# Substitutions in a minibinder against a Eubacterium XRE family regulator

The target is an XRE family transcriptional regulator from Eubacterium.

Target sequence: MDKKFEIGNKIREIRIKKNISVFELAYRTKTSQSHIYQIEGGAQNMSIELLFKIADTLETDPNTILGVKNTVASVDEALNELPFEMKSKLSVLFGAMINQIKEQETTN

Starting binder: MTQKEKLEAYIEVFADLVQDAEEIDEDDEEGVEAARKQLKFMIEDLKQDFPKLNEEIIREMLEILADPDLTREEKKEALRETLKEVLQ

The two are predicted to dock like this:
Amino acid sequence: MDKKFEIGNKIREIRIKKNISVFELAYRTKTSQSHIYQIEGGAQNMSIELLFKIADTLETDPNTILGVKNTVASVDEALNELPFEMKSKLSVLFGAMINQIKEQETTN
Amino acid sequence: MTQKEKLEAYIEVFADLVQDAEEIDEDDEEGVEAARKQLKFMIEDLKQDFPKLNEEIIREMLEILADPDLTREEKKEALRETLKEVLQ
């Protein structure tokens, strides 16, 4: 299954569950309603910046949107399935976030 | 947003979809499927916001959007007339 369709479906699922309209999501993320529908439908790659804005607006974790488990192994698997450009940007950002979540364990 | 403002925003979004769809290569299966999902989601949200929307009105909307002889602005005006009924 194409990863873009899974991500788009997840964004729509979370948005609807939280009773946030496409209009509100577009407004709070500084994009157009058309762009939000494109993202939900899988038609356009969303920028890393927009992904974090959407996650913030939906009050959810970017990992939930991307379908990544909150473990190192799960992050690696999901990152390998993303487009190359997104892999490199997300690896740096999610690496820091994942280490924060697992800080009850010593990191080296 | 008022109901009238919401409807106008939807009309703009439908017009954007048609314009974007004209640029999709016919053999781009992912692009075609994404456009279909966009349309489906837009109609689902429109039905949620306007309960008077029925299958006949949806069919008329789709015929307007698919009409190759209408310009973007002509499609938007036709949609305004077709969707007037759901505001009442």

All structures here are computed, so every effect on binding is a prediction rather than a measurement.

## Alanine 34 to serine

Ala34, in the binder's second helix, rests against target Phe5 and Gly42. Serine here is predicted to boost binding, and the mutant becomes the working design. In a shifted pose, Ser34 still touches Phe5 and hydrogen-bonds to the backbone of target Gly41, which probably outweighs some lost packing nearby.

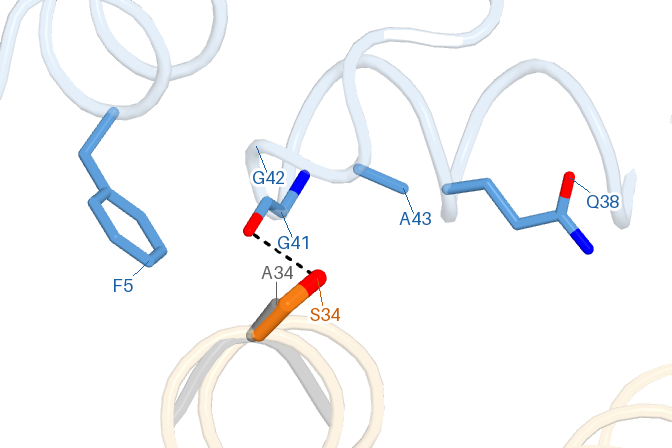
Alanine 34 to serine near target Phe5, Gly41 and Gly42, with the old side chain gray, the new one orange and target residues blue. Dashes in these pictures mark polar contacts in a single prediction; a bond that most other predictions lack is treated as absent in the text.

## Tyrosine 10 to glutamate, leucine 39 to isoleucine

First-helix Tyr10 contacts target Phe23, and second-helix Leu39 contacts target Met97. This mutant ranks lower than the working design. The binder shifts, Glu10 only grazes target Gln33, and Ile39 has no stable partner. Lost aromatic packing is a plausible cause, although either substitution could contribute.

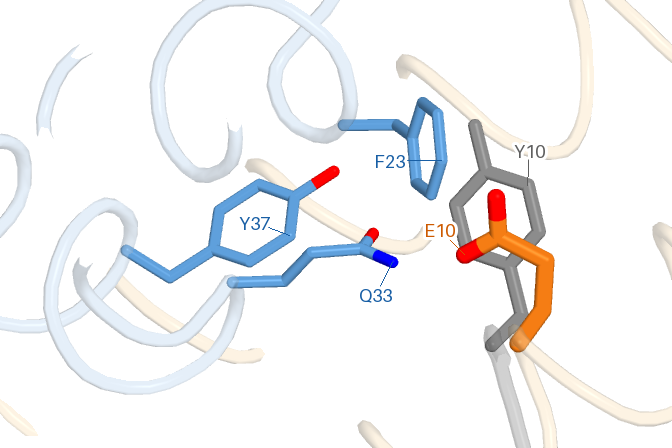
Tyrosine 10 to glutamate, with target Phe23, Gln33 and Tyr37.

## Glutamate 44 to arginine

Glu44, in the second helix, forms a salt bridge with target Arg12. With arginine, predicted affinity is far lower. The complex cannot be modeled reliably, but replacing an attractive charge pair with a repulsive one is the likely reason.

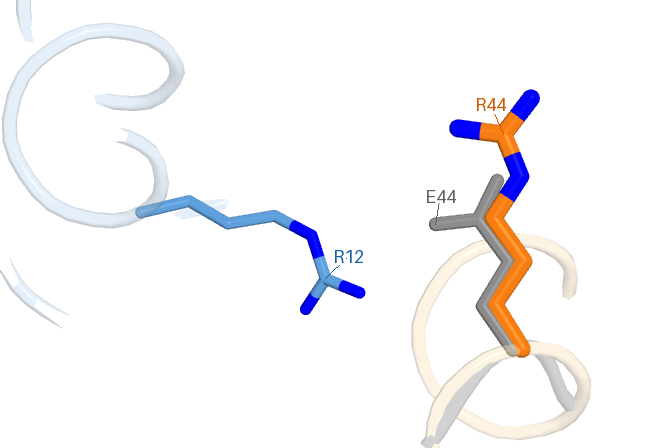
Glutamate 44 to arginine, with target Arg12.

## Glutamate 22 to aspartate

First-helix Glu22 makes no lasting contact with the target. The mutant ranks about level and is not kept. Although the pose moves, Asp22 is equally unengaged, so shortening this acid probably matters little.

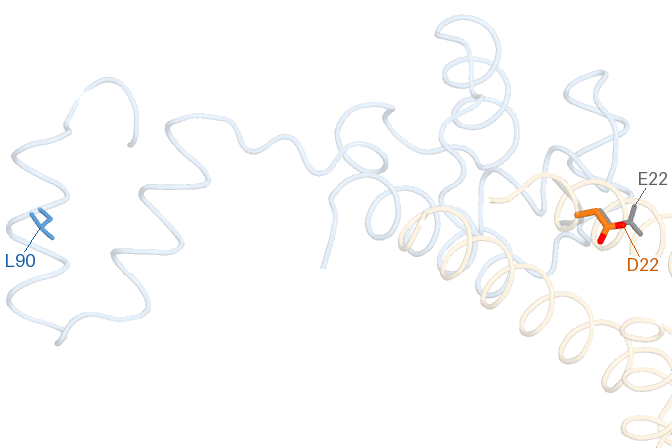
Glutamate 22 to aspartate, with target Leu90.

## Aspartate 25 to lysine, glutamate 44 to lysine

Asp25 lies in a binder loop without a steady partner, whereas Glu44 pairs with target Arg12. The mutant is a far poorer predicted binder. Lys25 remains free, Lys44 scarcely reaches Arg12, and binder Phe41 loses its backbone hydrogen bond to that arginine as the pose shifts. As before, charge reversal at position 44 is the probable cause.

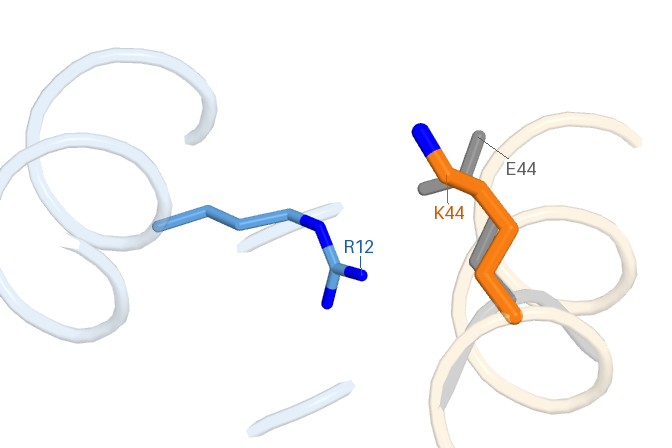
Glutamate 44 to lysine, with target Arg12.

## Lysine 6 to tyrosine

Lys6, in the first helix, lies against target Phe23. Predicted affinity is essentially unchanged with tyrosine, so lysine stays. Tyr6 also meets Phe23, but binder Met1 loses that contact, suggesting no net gain in packing.

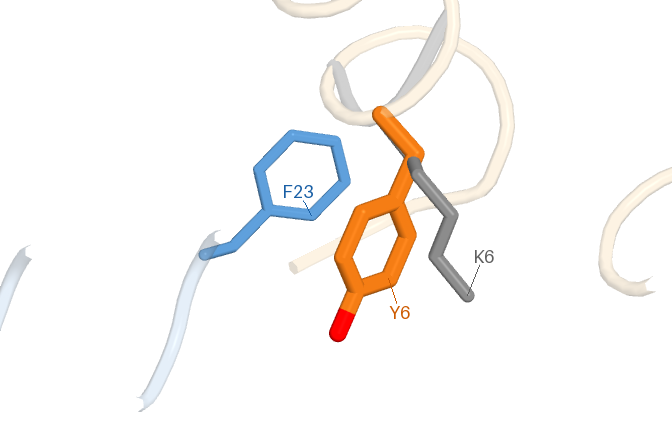
Lysine 6 to tyrosine, with target Phe23.

## Lysine 40 to tyrosine, phenylalanine 41 to isoleucine

In the second helix, Lys40 brushes target Met97, while Phe41 sits against target Arg12, Tyr37 and Glu40. The pair of substitutions is predicted to diminish binding. Tyr40 finds no consistent partner, and Ile41 keeps the packing but loses the backbone hydrogen bond to Arg12. A compact, branched side chain may fit this surface less well than a broad ring.

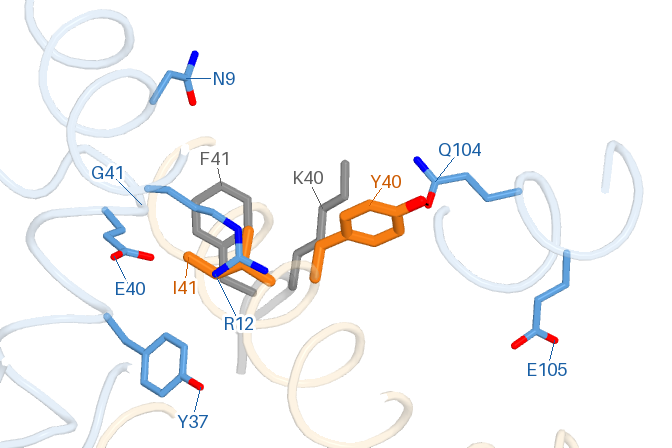
Lysine 40 to tyrosine and phenylalanine 41 to isoleucine, with target Arg12, Tyr37 and Glu40.

## Lysine 37 to arginine, methionine 42 to isoleucine

Binder Lys37 touches target Phe5, and Met42, also in the second helix, touches target Tyr37. The mutant ranks higher, and both substitutions are carried forward. Both contacts survive a shift in pose, and Arg37 adds hydrogen bonds to target Asn9 and the Gly41 backbone. Arginine's ability to bridge separate acceptors likely helps, though Ile42 may also contribute.

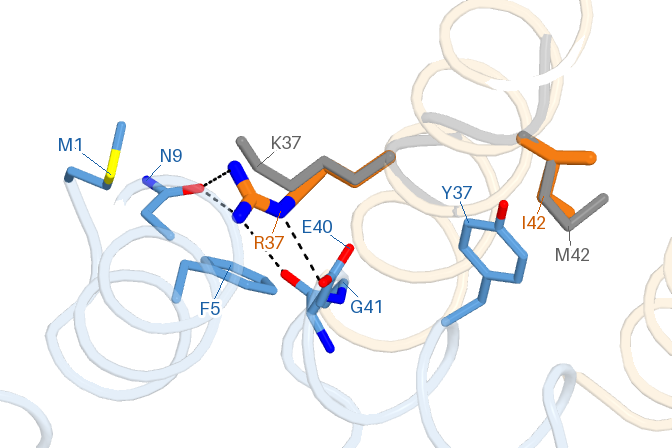
Lysine 37 to arginine and methionine 42 to isoleucine, with target Phe5, Asn9, Tyr37 and Gly41.

## Alanine 9 to glycine, glutamate 12 to asparagine

In the first helix, Ala9 adjoins target Phe23, while Glu12 has no regular target contact. Predicted affinity is lower for this mutant. Gly9 and Asn12 merely skim target Gln33 and Ser34, respectively, and binder residues 6, 9 and 10 all lose Phe23. Glycine removes a methyl group and tends to loosen helices, which may unsettle the whole patch.

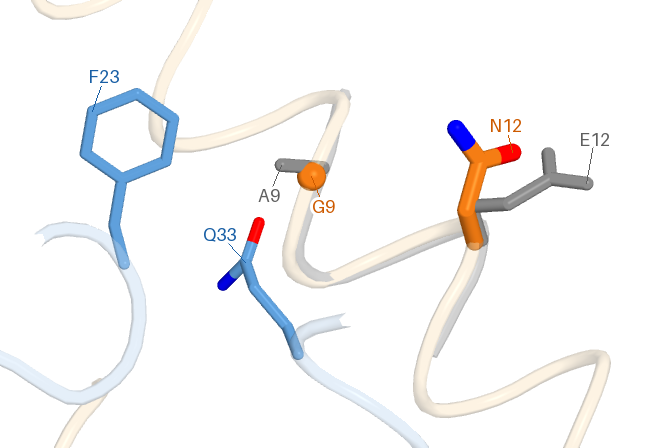
Alanine 9 to glycine and glutamate 12 to asparagine, with target Phe23 and Gln33.

## Alanine 21 to lysine, glutamate 30 to tyrosine

First-helix Ala21 has no stable target partner. Second-helix Glu30 forms a salt bridge with target Lys4 but lies near the like-charged Asp2. The mutant is a better predicted binder and becomes the working design. Lys21 stays unengaged, while Tyr30 lies across target Lys4, Phe5 and Gly42 and hydrogen-bonds to the Gly42 backbone. These contacts, with relief from repulsion, plausibly more than repay the lost salt bridge.

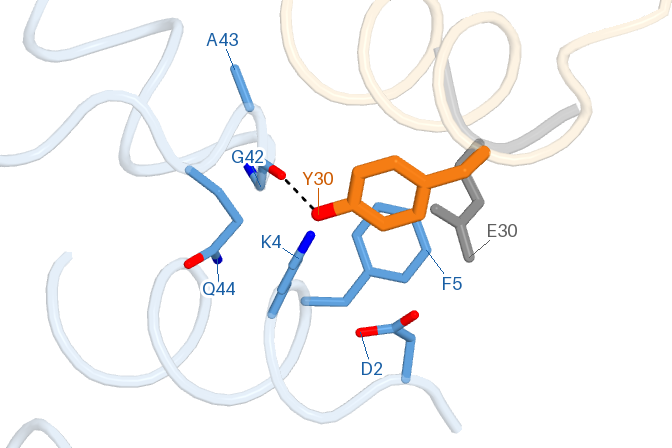
Glutamate 30 to tyrosine, with target Asp2, Lys4, Phe5 and Gly42.

## Valine 13 to aspartate

First-helix Val13 nestles against target Gln33 and Tyr37. Aspartate is predicted to diminish binding. Asp13 hydrogen-bonds to Gln33 and still touches Tyr37, but the cost of shielding a charge from water may exceed that gain.

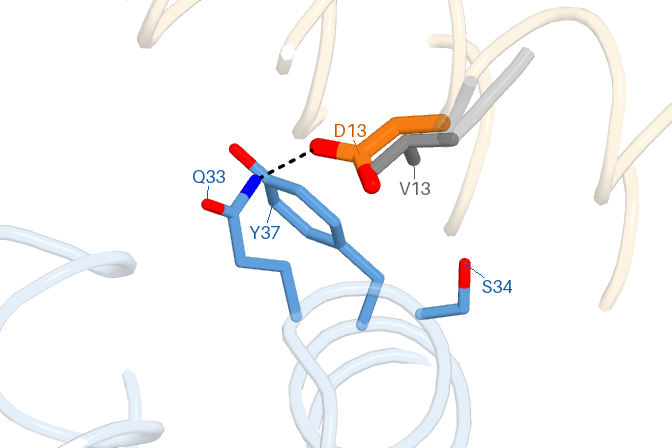
Valine 13 to aspartate, with target Gln33, Ser34 and Tyr37.

## Alanine 9 to glycine, glutamate 55 to alanine

Binder Ala9 contacts target Phe23, whereas third-helix Glu55 makes no sustained target contact. This mutant ranks far lower. Gly9 again loses Phe23, and Ala55 remains unengaged. The repeated loss implicates glycine, but the contacts do not explain the larger drop.

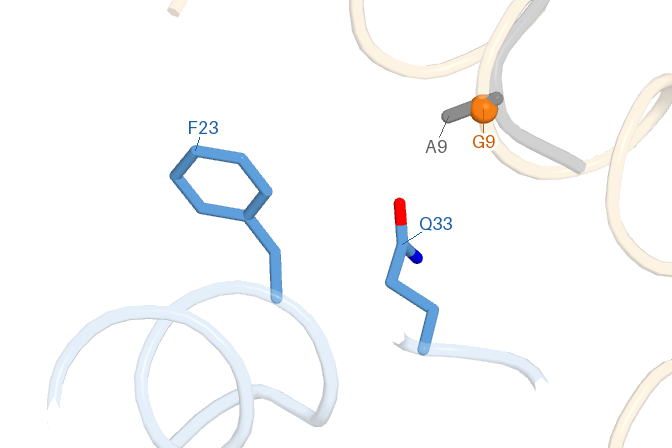
Alanine 9 to glycine, with target Phe23 and Gln33.

## Glutamate 12 to asparagine, leucine 17 to alanine

Neither Glu12 nor Leu17, both in the first helix, consistently touches the target. Predicted affinity is higher, and both substitutions enter the working design. The new residues also lack steady contacts, yet binder Tyr30 gains packing against target Gln44, and Arg37 against target Gly41. The effect seems indirect, and its source is unresolved.

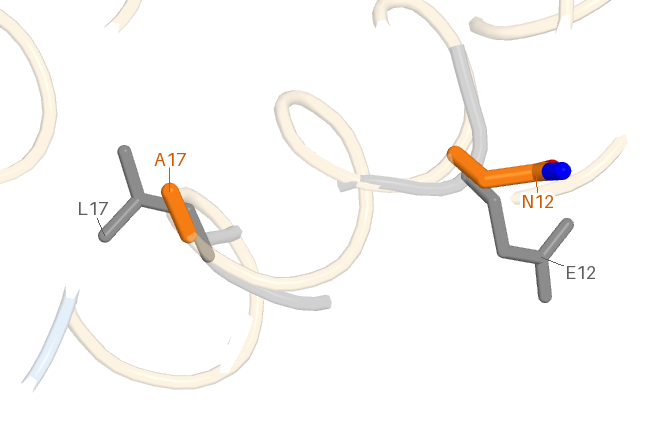
Glutamate 12 to asparagine and leucine 17 to alanine, with no target residue near enough to draw.

## Tyrosine 10 to phenylalanine, isoleucine 42 to phenylalanine

Binder Tyr10 leans on target Phe23, and Ile42 on target Tyr37. Together the substitutions are predicted to diminish binding sharply. Phe10 leaves Phe23 and only grazes Tyr37, which Phe42 still contacts. The missing hydroxyl or the extra bulk at position 42 may disturb how the helices sit.

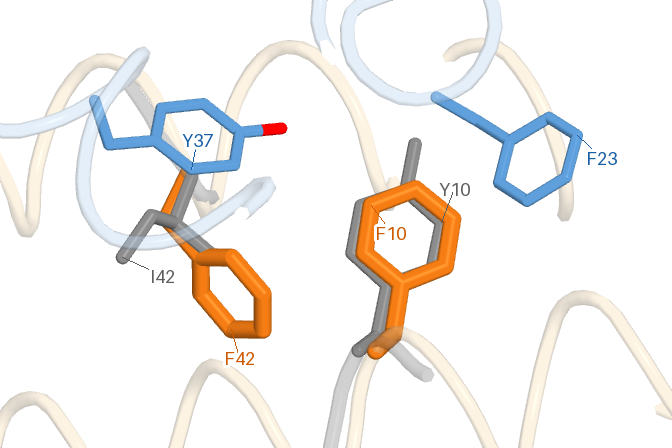
Tyrosine 10 to phenylalanine and isoleucine 42 to phenylalanine, with target Phe23 and Tyr37.

## Arginine 37 to tyrosine, aspartate 45 to tryptophan

Binder Arg37 hydrogen-bonds to target Asn9 and Gly41. Second-helix Asp45 forms salt bridges with target Arg12 and Arg15 and a hydrogen bond with target Tyr37. The mutant ranks much lower. No dependable pose emerges, but neither aromatic replacement seems able to reproduce these polar networks.

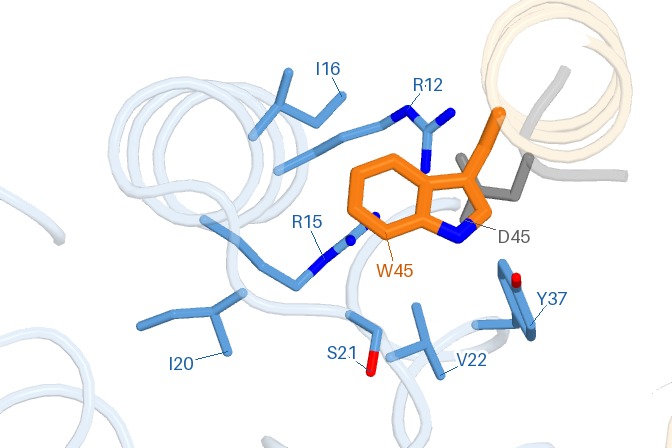
Aspartate 45 to tryptophan, overlaid on the earlier pose, with target Arg12, Arg15 and Tyr37.

## Tyrosine 30 to tryptophan, phenylalanine 41 to aspartate

Binder Tyr30 covers target Lys4, Phe5, Gly42 and Gln44, while Phe41 covers target Arg12, Tyr37, Glu40 and Gly41. The result is a much poorer predicted binder. Trp30 keeps most contacts. Asp41 gains a salt bridge to Arg12 but sits near the negative Glu40, and binder Arg37 loses its hydrogen bonds to the target. Repulsion and loss of the ring at position 41 are the likelier causes, though tryptophan is not tested alone.

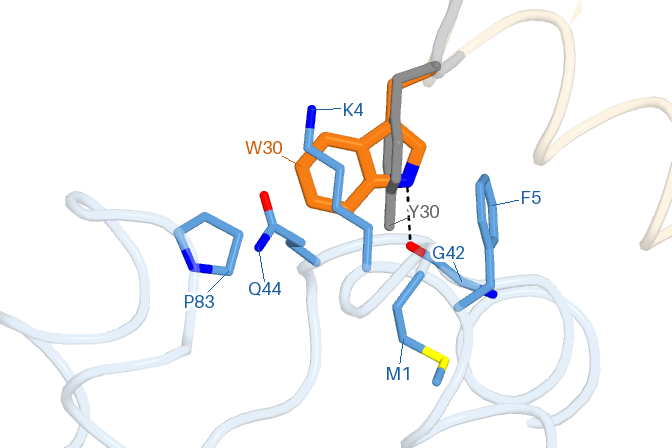
Tyrosine 30 to tryptophan, with target Lys4, Phe5, Gly42 and Gln44.

## Arginine 37 to glutamate, glutamate 44 to arginine

Binder Arg37 engages target Phe5, Asn9 and Gly41, and Glu44 pairs with target Arg12. With the charges exchanged, predicted affinity is far lower. Glu37 retains only packing against Gly41, Arg44 hardly meets Arg12, and binder Phe41 loses its backbone hydrogen bond to Arg12. Net charge is preserved, so the placement of these side chains appears to be what matters.

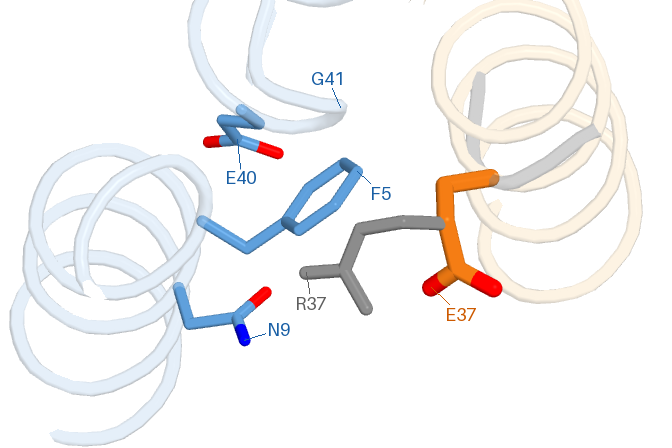
Arginine 37 to glutamate, with target Phe5, Asn9, Glu40 and Gly41.

## The final design and what the target favors

The best design carries Asn12, Ala17, Lys21, Tyr30, Ser34, Arg37 and Ile42. It ranks far higher than the starting binder, and its interface is modeled with confidence.

Final binder: MTQKEKLEAYINVFADAVQDKEEIDEDDEYGVESARRQLKFIIEDLKQDFPKLNEEIIREMLEILADPDLTREEKKEALRETLKEVLQ

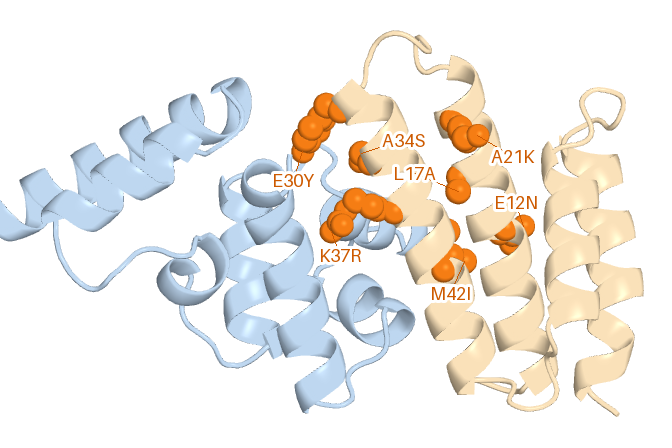
The final complex, with the target pale blue, the binder pale orange and side chains that differ from the start as orange spheres.

The predictions favor a second helix with acids at positions 44 and 45, facing target Arg12 and, for Asp45, Arg15. Beside them, a phenylalanine at 41 and an aliphatic residue at 42 cover target Tyr37. Around target Phe5 and the Gly41 to Gln44 stretch, they favor side chains that can hydrogen-bond to backbone: tyrosine at 30, serine at 34 and arginine at 37.

On the first helix, they favor keeping Ala9 and Tyr10 against target Phe23 and a nonpolar valine at 13, while position 6 accepts lysine or tyrosine. Binder Asp16 and Asp20 hydrogen-bond to target Ser34 and Gln38, although their importance is untested.

The models disfavor a positive charge at 44 and aspartate at 13. Less certainly, because the evidence comes from paired substitutions, they also disfavor glycine at 9, acids at 10, 37 or 41, isoleucine at 41, and aromatic replacements at 37, 42 or 45.